Side-chain swaps in a minibinder for an ArsR-type helix-turn-helix protein

The target is an HTH arsR-type domain-containing protein from Micromonosporaceae, possibly one domain of it: MAGQTFLEADSVAAAALLGAIASPVRWRLLAFLADGATRCVCELQPVAAVPTGLLSYHLRVLREAGLVRATRRGTRVYYTIVADLPEQLHRALPAPGYACADPSVDEAVTR

The starting binder has 80 residues: SEAARRAVLRKSVREFAKFLDEVAEHPKLFAFILVRASGGSPKLYPFVEELVDELVKEDPKAEEIAREVRKIIEKRRAAA

Folding the sequences together gives this model.
């Protein structure tokens, strides 16, 4: 296997992946999603414990690193861990439809 | 290059060691990410094993991480 060019591309991808989770905030977010549950932004905000704009930034970093995916349902955005993680984590996905106590962090940030 | 990838992996593991208590609560997740970060080159798997073994010597909380890394690597070797 020719490694030089392939390894350099993999090195950039590896740096992005590891950089995305080498933050206690982003690690907590990813770990909260690690059971495979689909969770709304309102559930993620207490885990991150940062203002909503900063939460959106951290979630974007995780999404761009390929660790989570976002699904929009109406005005709510839901996050789940990416399906190519280990089978046991993926199989633990609960049924979607968990009702968030807060209708939407994006809509209700300042009220 | 392989040397650049090793440097990235080692630096990152050192950063994770700073909050190992939180990392070690999810050993399967961390192990998957470490192996995925090296997954373009199976030549790096022994190096990943070395890094987690170093973590175990520093703090036994990393033992389950090391076990999970070995499991993933064995599965990937069997699939190759």
């Amino acid at each position: 296997m020719a490694g030089q060019t392939f390894l350099e591309a993999d090195s950039v991808a590896a740096a992005a992946l590891l950089g995305a989770i080498a933050s206690p905030v982003r690690w907590r977010l990813l770990a909260f999603l690690a059971d495979g549950a689909t969770r709304c932004v309102c559930e993620l905000q207490p885990v991150a414990a940062v203002p909503t704009g900063l939460l959106s930034y951290h979630l974007r970093v995780l999404r761009e690193a390929g660790l989570v995916r976002a699904t929009r349902r109406g005005t709510r955005v839901y996050y789940t861990i990416v399906a190519d993680l280990p089978e046991q984590l993926h199989r633990a996905l609960p049924a979607p439809g968990y009702a968030c106590a807060d209708p939407s962090v994006d809509e209700a940030v300042t009220r | 290059s392989e040397a650049a990838r090793r440097a990235v992996l080692r630096k990152s593991v050192r950063e994770f060691a700073k909050f190992l208590d939180e990392v070690a609560e999810h050993p399967k997740l961390f192990a998957f990410i470490l192996v995925r970060a090296s997954g373009g080159s199976p030549k790096l798997y022994p190096f990943v094993e070395e890094l987690v073994d170093e973590l175990v010597k520093e703090d036994p909380k990393a033992e389950e991480i090391a076990r999970e890394v070995r499991k993933i690597i064995e599965k990937r070797r069997a699939a190759a």

The site on the target includes a nonpolar stretch running from A14 through L17, L18, I21 and A22 to W27, L30 and A31, with R28 alongside and a loop carrying D84, L85, P86 and E87. The binder meets it mainly with its first three helices and the loops between them. All structures and outcomes here are computed rather than measured, so the binding effects may be mistaken.

Each variant makes one or two swaps in the parent sequence, meaning the best binder so far, and is compared with it. The first parent is the starting binder.

Is the S12Q+F30N variant at least as good as the parent sequence?

Prediction: No, it falls far short. In the parent, binder S12 in helix 1 lies against target L18, and binder F30 in helix 3 against target W27. The variant has no reliable placement on the target. Glutamine may crowd a spot that fits serine, and asparagine offers tryptophan much less nonpolar surface than a phenyl ring does. Either swap could be responsible.

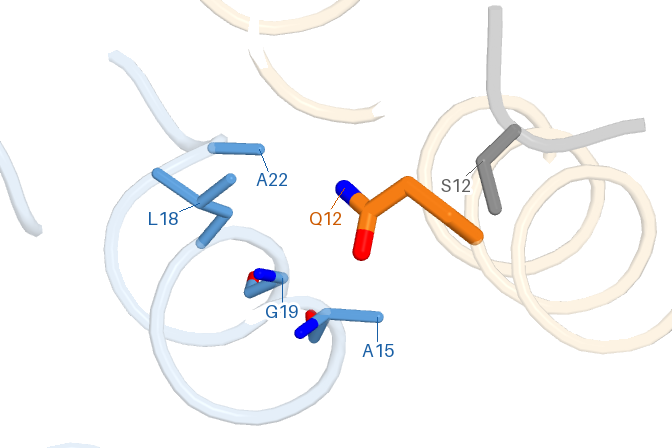
S12Q near target A15, L18, G19 and A22, with the old side chain gray, the new one orange and the target's residues blue. Only one of the repeated predictions is pictured each time, with dashes for its possible hydrogen bonds; the text goes by what most predictions agree on, which may be fewer bonds.

Does I33R strengthen or weaken the complex with the target?

Prediction: It weakens it greatly. Binder I33, in helix 3, rests on target L17 and I21. With arginine there, no dependable binding arrangement emerges. The likely cause is a long, charged side chain forced into a hydrophobic patch, where it would give up water with little in return.

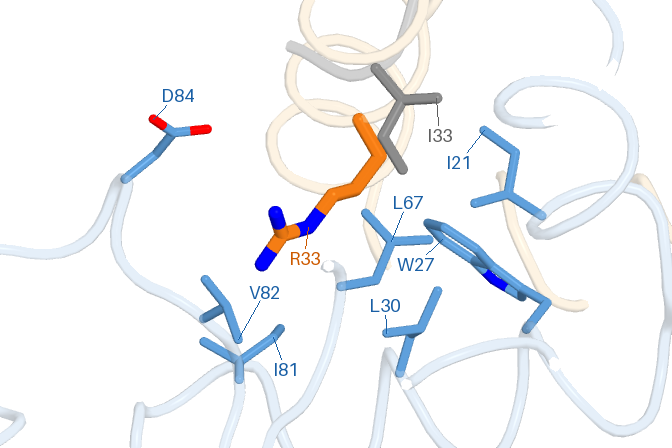
I33R among target I21, W27, L30, L67, I81, V82 and D84.

Could F16I+I33Q give the target a stronger partner than the parent sequence?

Prediction: No, a weaker one. Binder F16 in helix 1 covers target I21 and A22, whereas I16 reaches only A22. Binder Q33 merely grazes target I21, L67, I81 and V82. Both swaps thus loosen the cover over target I21, which plausibly explains the loss, though their shares cannot be separated.

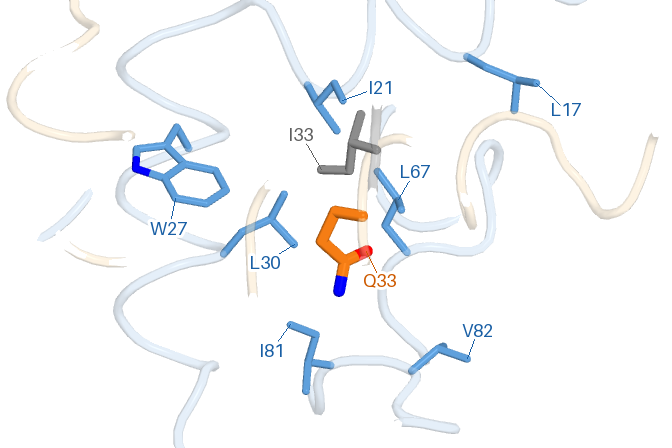
I33Q with target L17, I21, W27, L30, L67, I81 and V82.

Does S1A+G40I meet the standard set by the parent sequence?

Prediction: Yes, it roughly matches it. Binder S1, at the chain's tip, brushes target L7 and S11, and A1 brushes only L7. Binder G40, in a loop, has no lasting contact, and I40 just skims target D10 and A13. Both positions seem too peripheral to gain from extra nonpolar surface. Binder R5 also loses its hold on target D10 and A14 without an overall penalty. The parent stays.

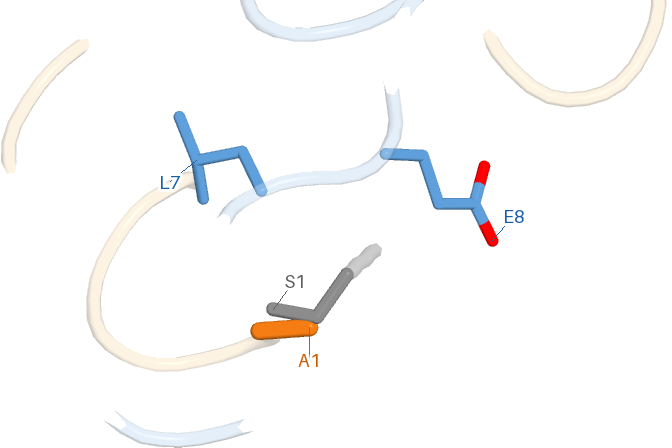
S1A beside target L7 and E8.

Is the complex stronger or weaker with F32Y?

Prediction: Neither, to any clear degree. Binder F32 in helix 3 lies against target L85 and P86, and Y32 keeps the L85 contact. The ring appears to do a similar job with or without a hydroxyl group, and the swap is not kept.

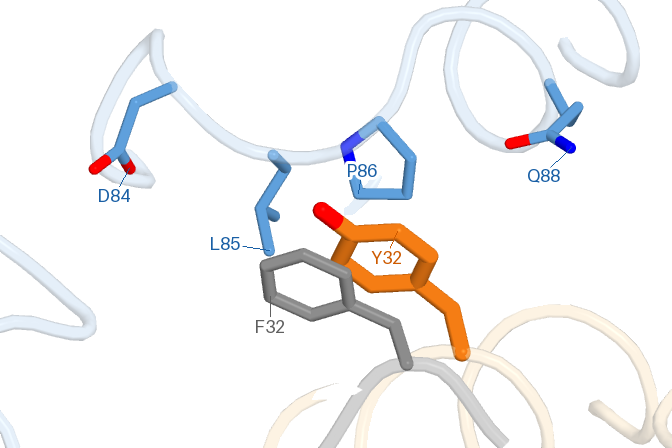
F32Y next to target D84, L85, P86 and Q88.

Would L29E make a stronger partner for the target?

Prediction: No, a weaker one. Binder L29 in helix 3 nestles against target W27 and L30. Glutamate leaves both and touches target A34 instead, while the binder shifts and its I33 takes up contact with W27 and L30. This suggests that a carboxylate is poorly tolerated on that hydrophobic surface and that the rearrangement cannot make up for it.

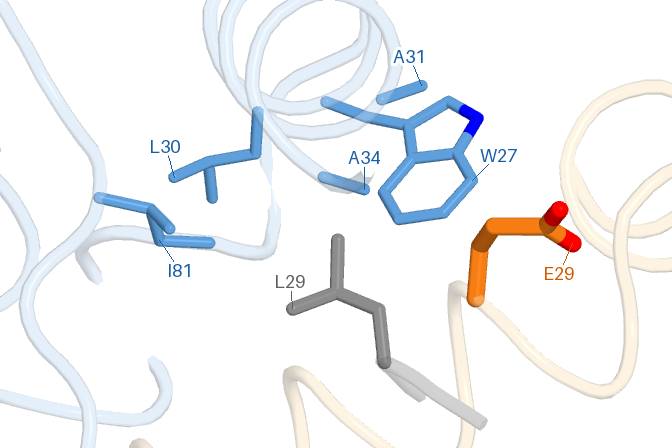
L29E with target W27, L30, A31, A34 and I81.

Does E22D+F30H hold its own against the parent sequence?

Prediction: No, it falls well below it. Binder E22 in helix 2 forms a salt bridge with target R28 and a backbone hydrogen bond to target W27, the residue that binder F30 also touches. The variant cannot be placed with confidence. Aspartate keeps the charge but shortens the reach, and histidine keeps a ring but is more polar. Either change, or both, could undermine this region.

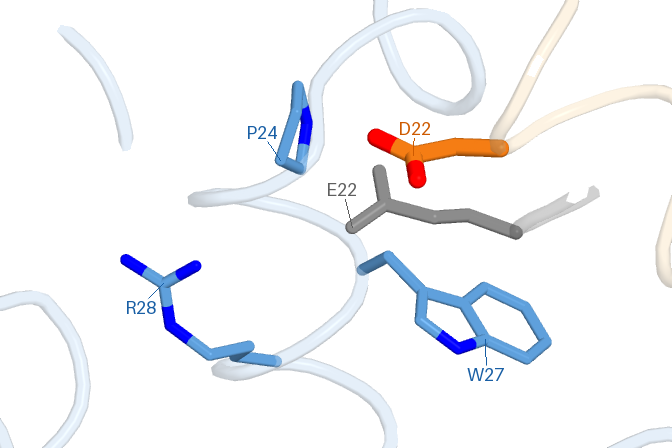
E22D near target P24, W27 and R28.

Does V23A tighten or loosen the complex?

Prediction: It loosens it considerably. Binder V23 in helix 2 sits against target W27. Alanine still touches that ring, but the binder shifts position. Valine's two methyl groups probably fill space that helps seat the binder around the tryptophan, so keeping a contact need not mean keeping the fit.

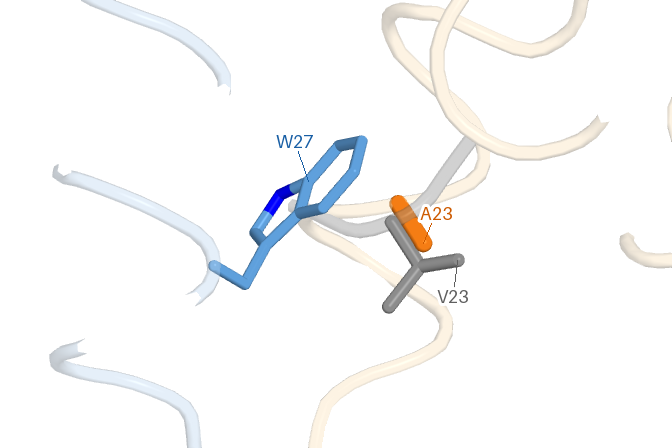
V23A against target W27.

Does the target find a stronger partner in the E22F variant?

Prediction: No, a much weaker one. No convincing bound arrangement remains, and here the swap at binder position 22 acts alone. Phenylalanine cannot pair with target R28 as glutamate does, and its bulk may disturb the backbone hydrogen bond to target W27. A nearby tryptophan is evidently not reason enough to add an aromatic ring.

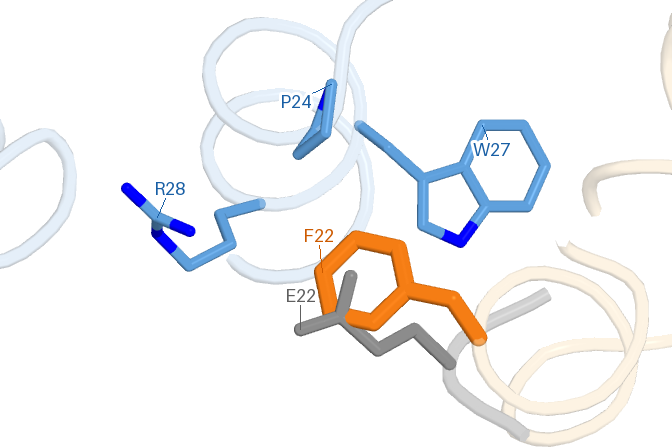
E22F beside target P24, W27 and R28.

Is G40N at least the equal of the parent sequence?

Prediction: Yes, it is about level. Neither glycine nor asparagine at this binder loop position keeps a steady contact with the target. Together with the earlier isoleucine variant, this suggests a tolerant position with little to offer. The parent is unchanged.

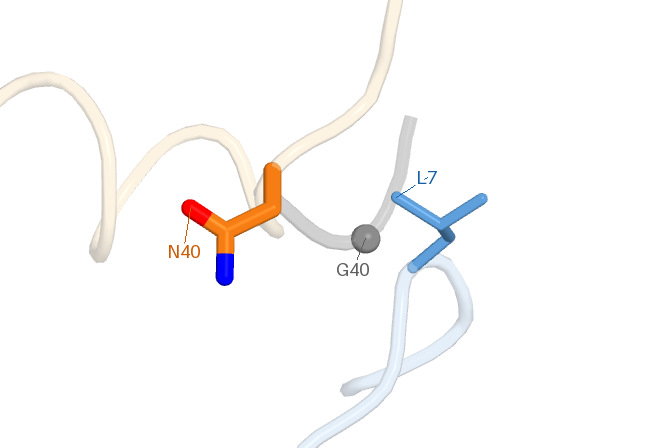
G40N with target L7, showing the old binder laid onto the new pose.

Does E22R+L29Y strengthen the complex or weaken it?

Prediction: It weakens it severely. The variant finds no trustworthy position on the target. Binder R22 would put a positive charge by target R28, where glutamate supplies a negative one. Binder Y29 would bring a larger, partly polar ring to the spot that leucine fills against target W27 and L30. Both are plausible liabilities, and this pair does not tell them apart.

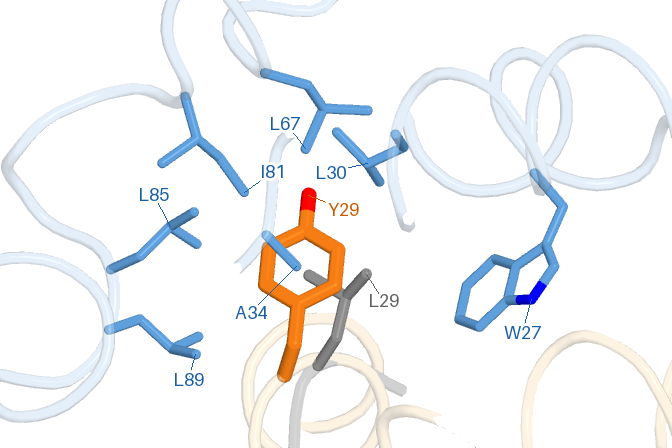
L29Y with target W27, L30, A34, L67, I81, L85 and L89, showing the variant laid onto the earlier design's pose.

Could K75E offer the target a stronger partner than the parent sequence?

Prediction: Yes, a stronger one. Binder position 75, in helix 5, has no persistent target contact as lysine or glutamate. Elsewhere, binder E15 gains contact with target A22, binder F16 with target L18, and binder F30 with target I21, while binder R5 lets go of target D10 and A14. Similar changes appear in variants that do not improve, so the contacts do not explain the gain. K75E joins the parent sequence.

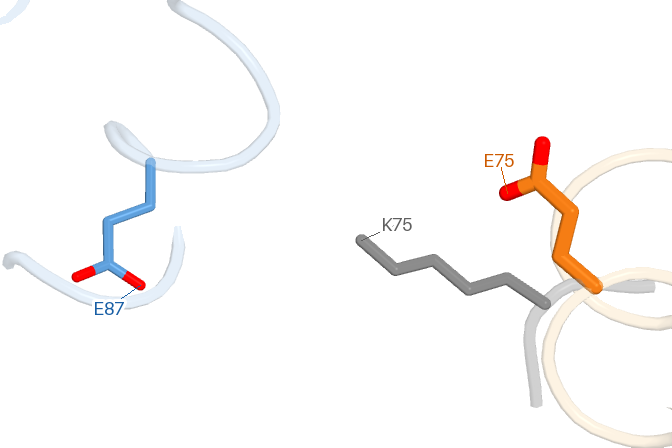
K75E shown with target E87.

Does F32R clear the bar set by this new parent?

Prediction: Yes, and surpasses it. Binder F32 touches target L85. Arginine preserves that contact and adds a hydrogen bond to the L85 backbone, while binder I33 also comes to rest on L85. Arginine may suit this loop because its carbon chain can lie along the leucine while its positive tip sits near the acidic target residues D84 and E87. F32R is carried forward.

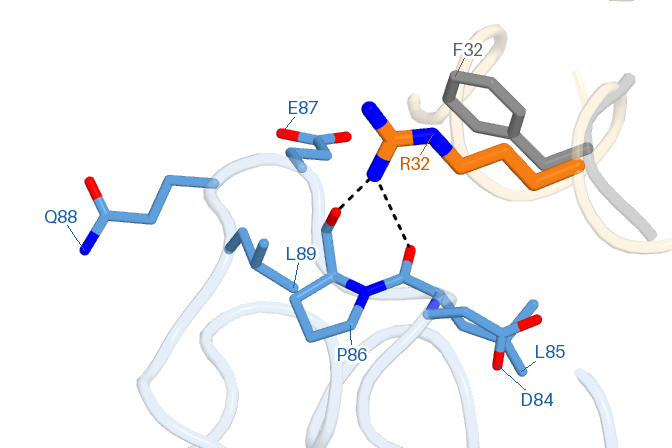
F32R by target D84, L85, P86, E87, Q88 and L89.

Does R36K+S38A make the complex stronger or weaker?

Prediction: Stronger. Binder R36 in helix 3 touches target L17, hydrogen-bonds to the backbone of target G66 and forms a salt bridge with target D84. Lysine gives up the G66 bond, keeps the other interactions and adds contact with target L67. Binder position 38 has no steady contact before or after. The slimmer lysine may fit better between the leucines, and alanine may stabilize helix 3, but neither is tested alone. Both enter the parent sequence.

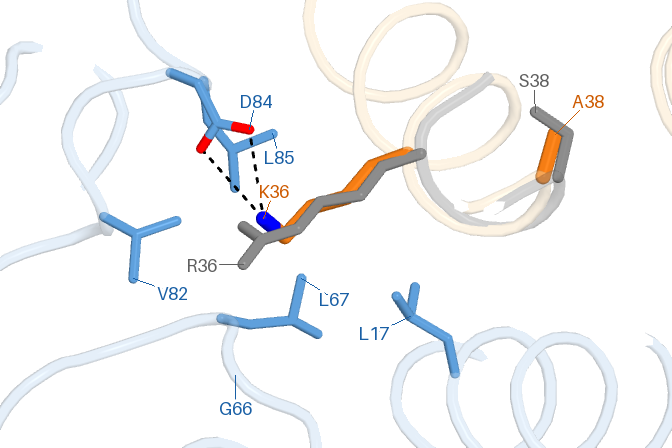
R36K+S38A with target L17, G66, L67, V82, D84 and L85.

Would R32Y present the target with a stronger partner?

Prediction: No, a far weaker one. In the current parent, binder R32 lies against target L85 and E87. Tyrosine retains L85 and hydrogen-bonds to the backbone of target D84, but loses E87, and binder I33 slips off L85. A backbone hydrogen bond alone therefore seems insufficient, and positive charge beside this acidic loop may matter more. Tyrosine is neutral in the earlier variant because of a different comparison: there it replaces phenylalanine, in a different parent.

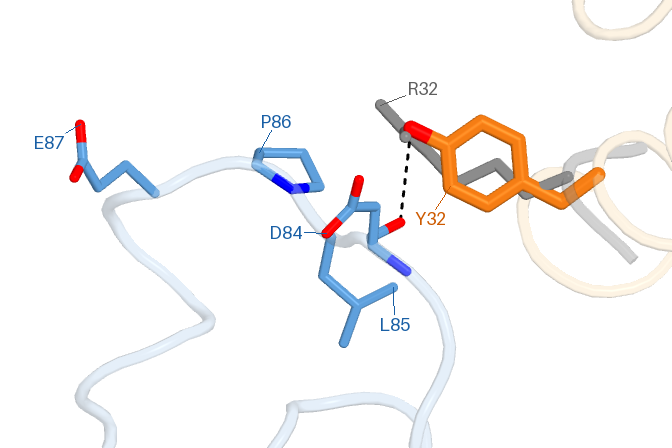
R32Y alongside target D84, L85, P86 and E87.

Does K28L perform at least as well as the parent sequence?

Prediction: Yes, it is much the same. Binder K28 in helix 3 touches target E87 and forms a salt bridge with it. Leucine keeps the touch without the charge pairing. That salt bridge appears to add little, perhaps because water competes for it or binder R32 already supplies charge nearby. The swap is not adopted.

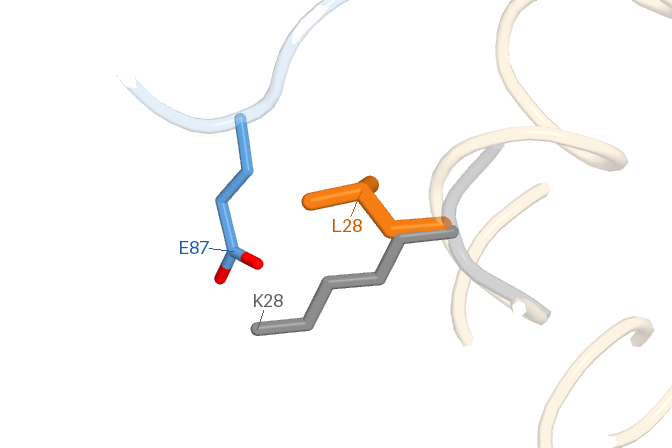
K28L next to target E87.

The best design overall carries F32R+R36K+S38A+K75E. It is predicted to be far better than the starting binder, with a confidently modelled interface: SEAARRAVLRKSVREFAKFLDEVAEHPKLFARILVKAAGGSPKLYPFVEELVDELVKEDPKAEEIAREVRKIIEERRAAA

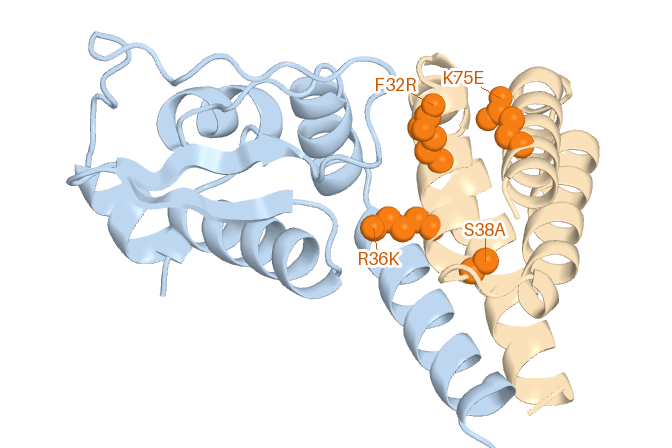
The whole final complex, with the target pale blue, the binder pale orange and the side chains that differ from the start as orange spheres.

For this target, the predictions favor a closely fitted hydrophobic center. Binder F19, V23, L29 and F30 surround target W27, while binder F16, F30 and I33 cover target I21. Shrinking V23 or putting charge at 29 or 33 is predicted to hurt. The case for F16 and F30 rests on contacts and paired swaps, and the case for F19 on contacts alone.

At binder position 22, the predictions favor glutamate. Every variant that replaces it fares much worse, although its salt bridge to target R28 is not seen in the final model, leaving the reason uncertain.

Toward the target's D84 to E87 loop, they favor long, positively charged side chains: arginine rather than an aromatic ring at binder position 32, and lysine at 36, tested together with alanine at 38. Glutamate at 75 is favored for reasons that remain unclear. Binder positions 1, 28 and 40 tolerate the swaps tried but show no predicted benefit from them.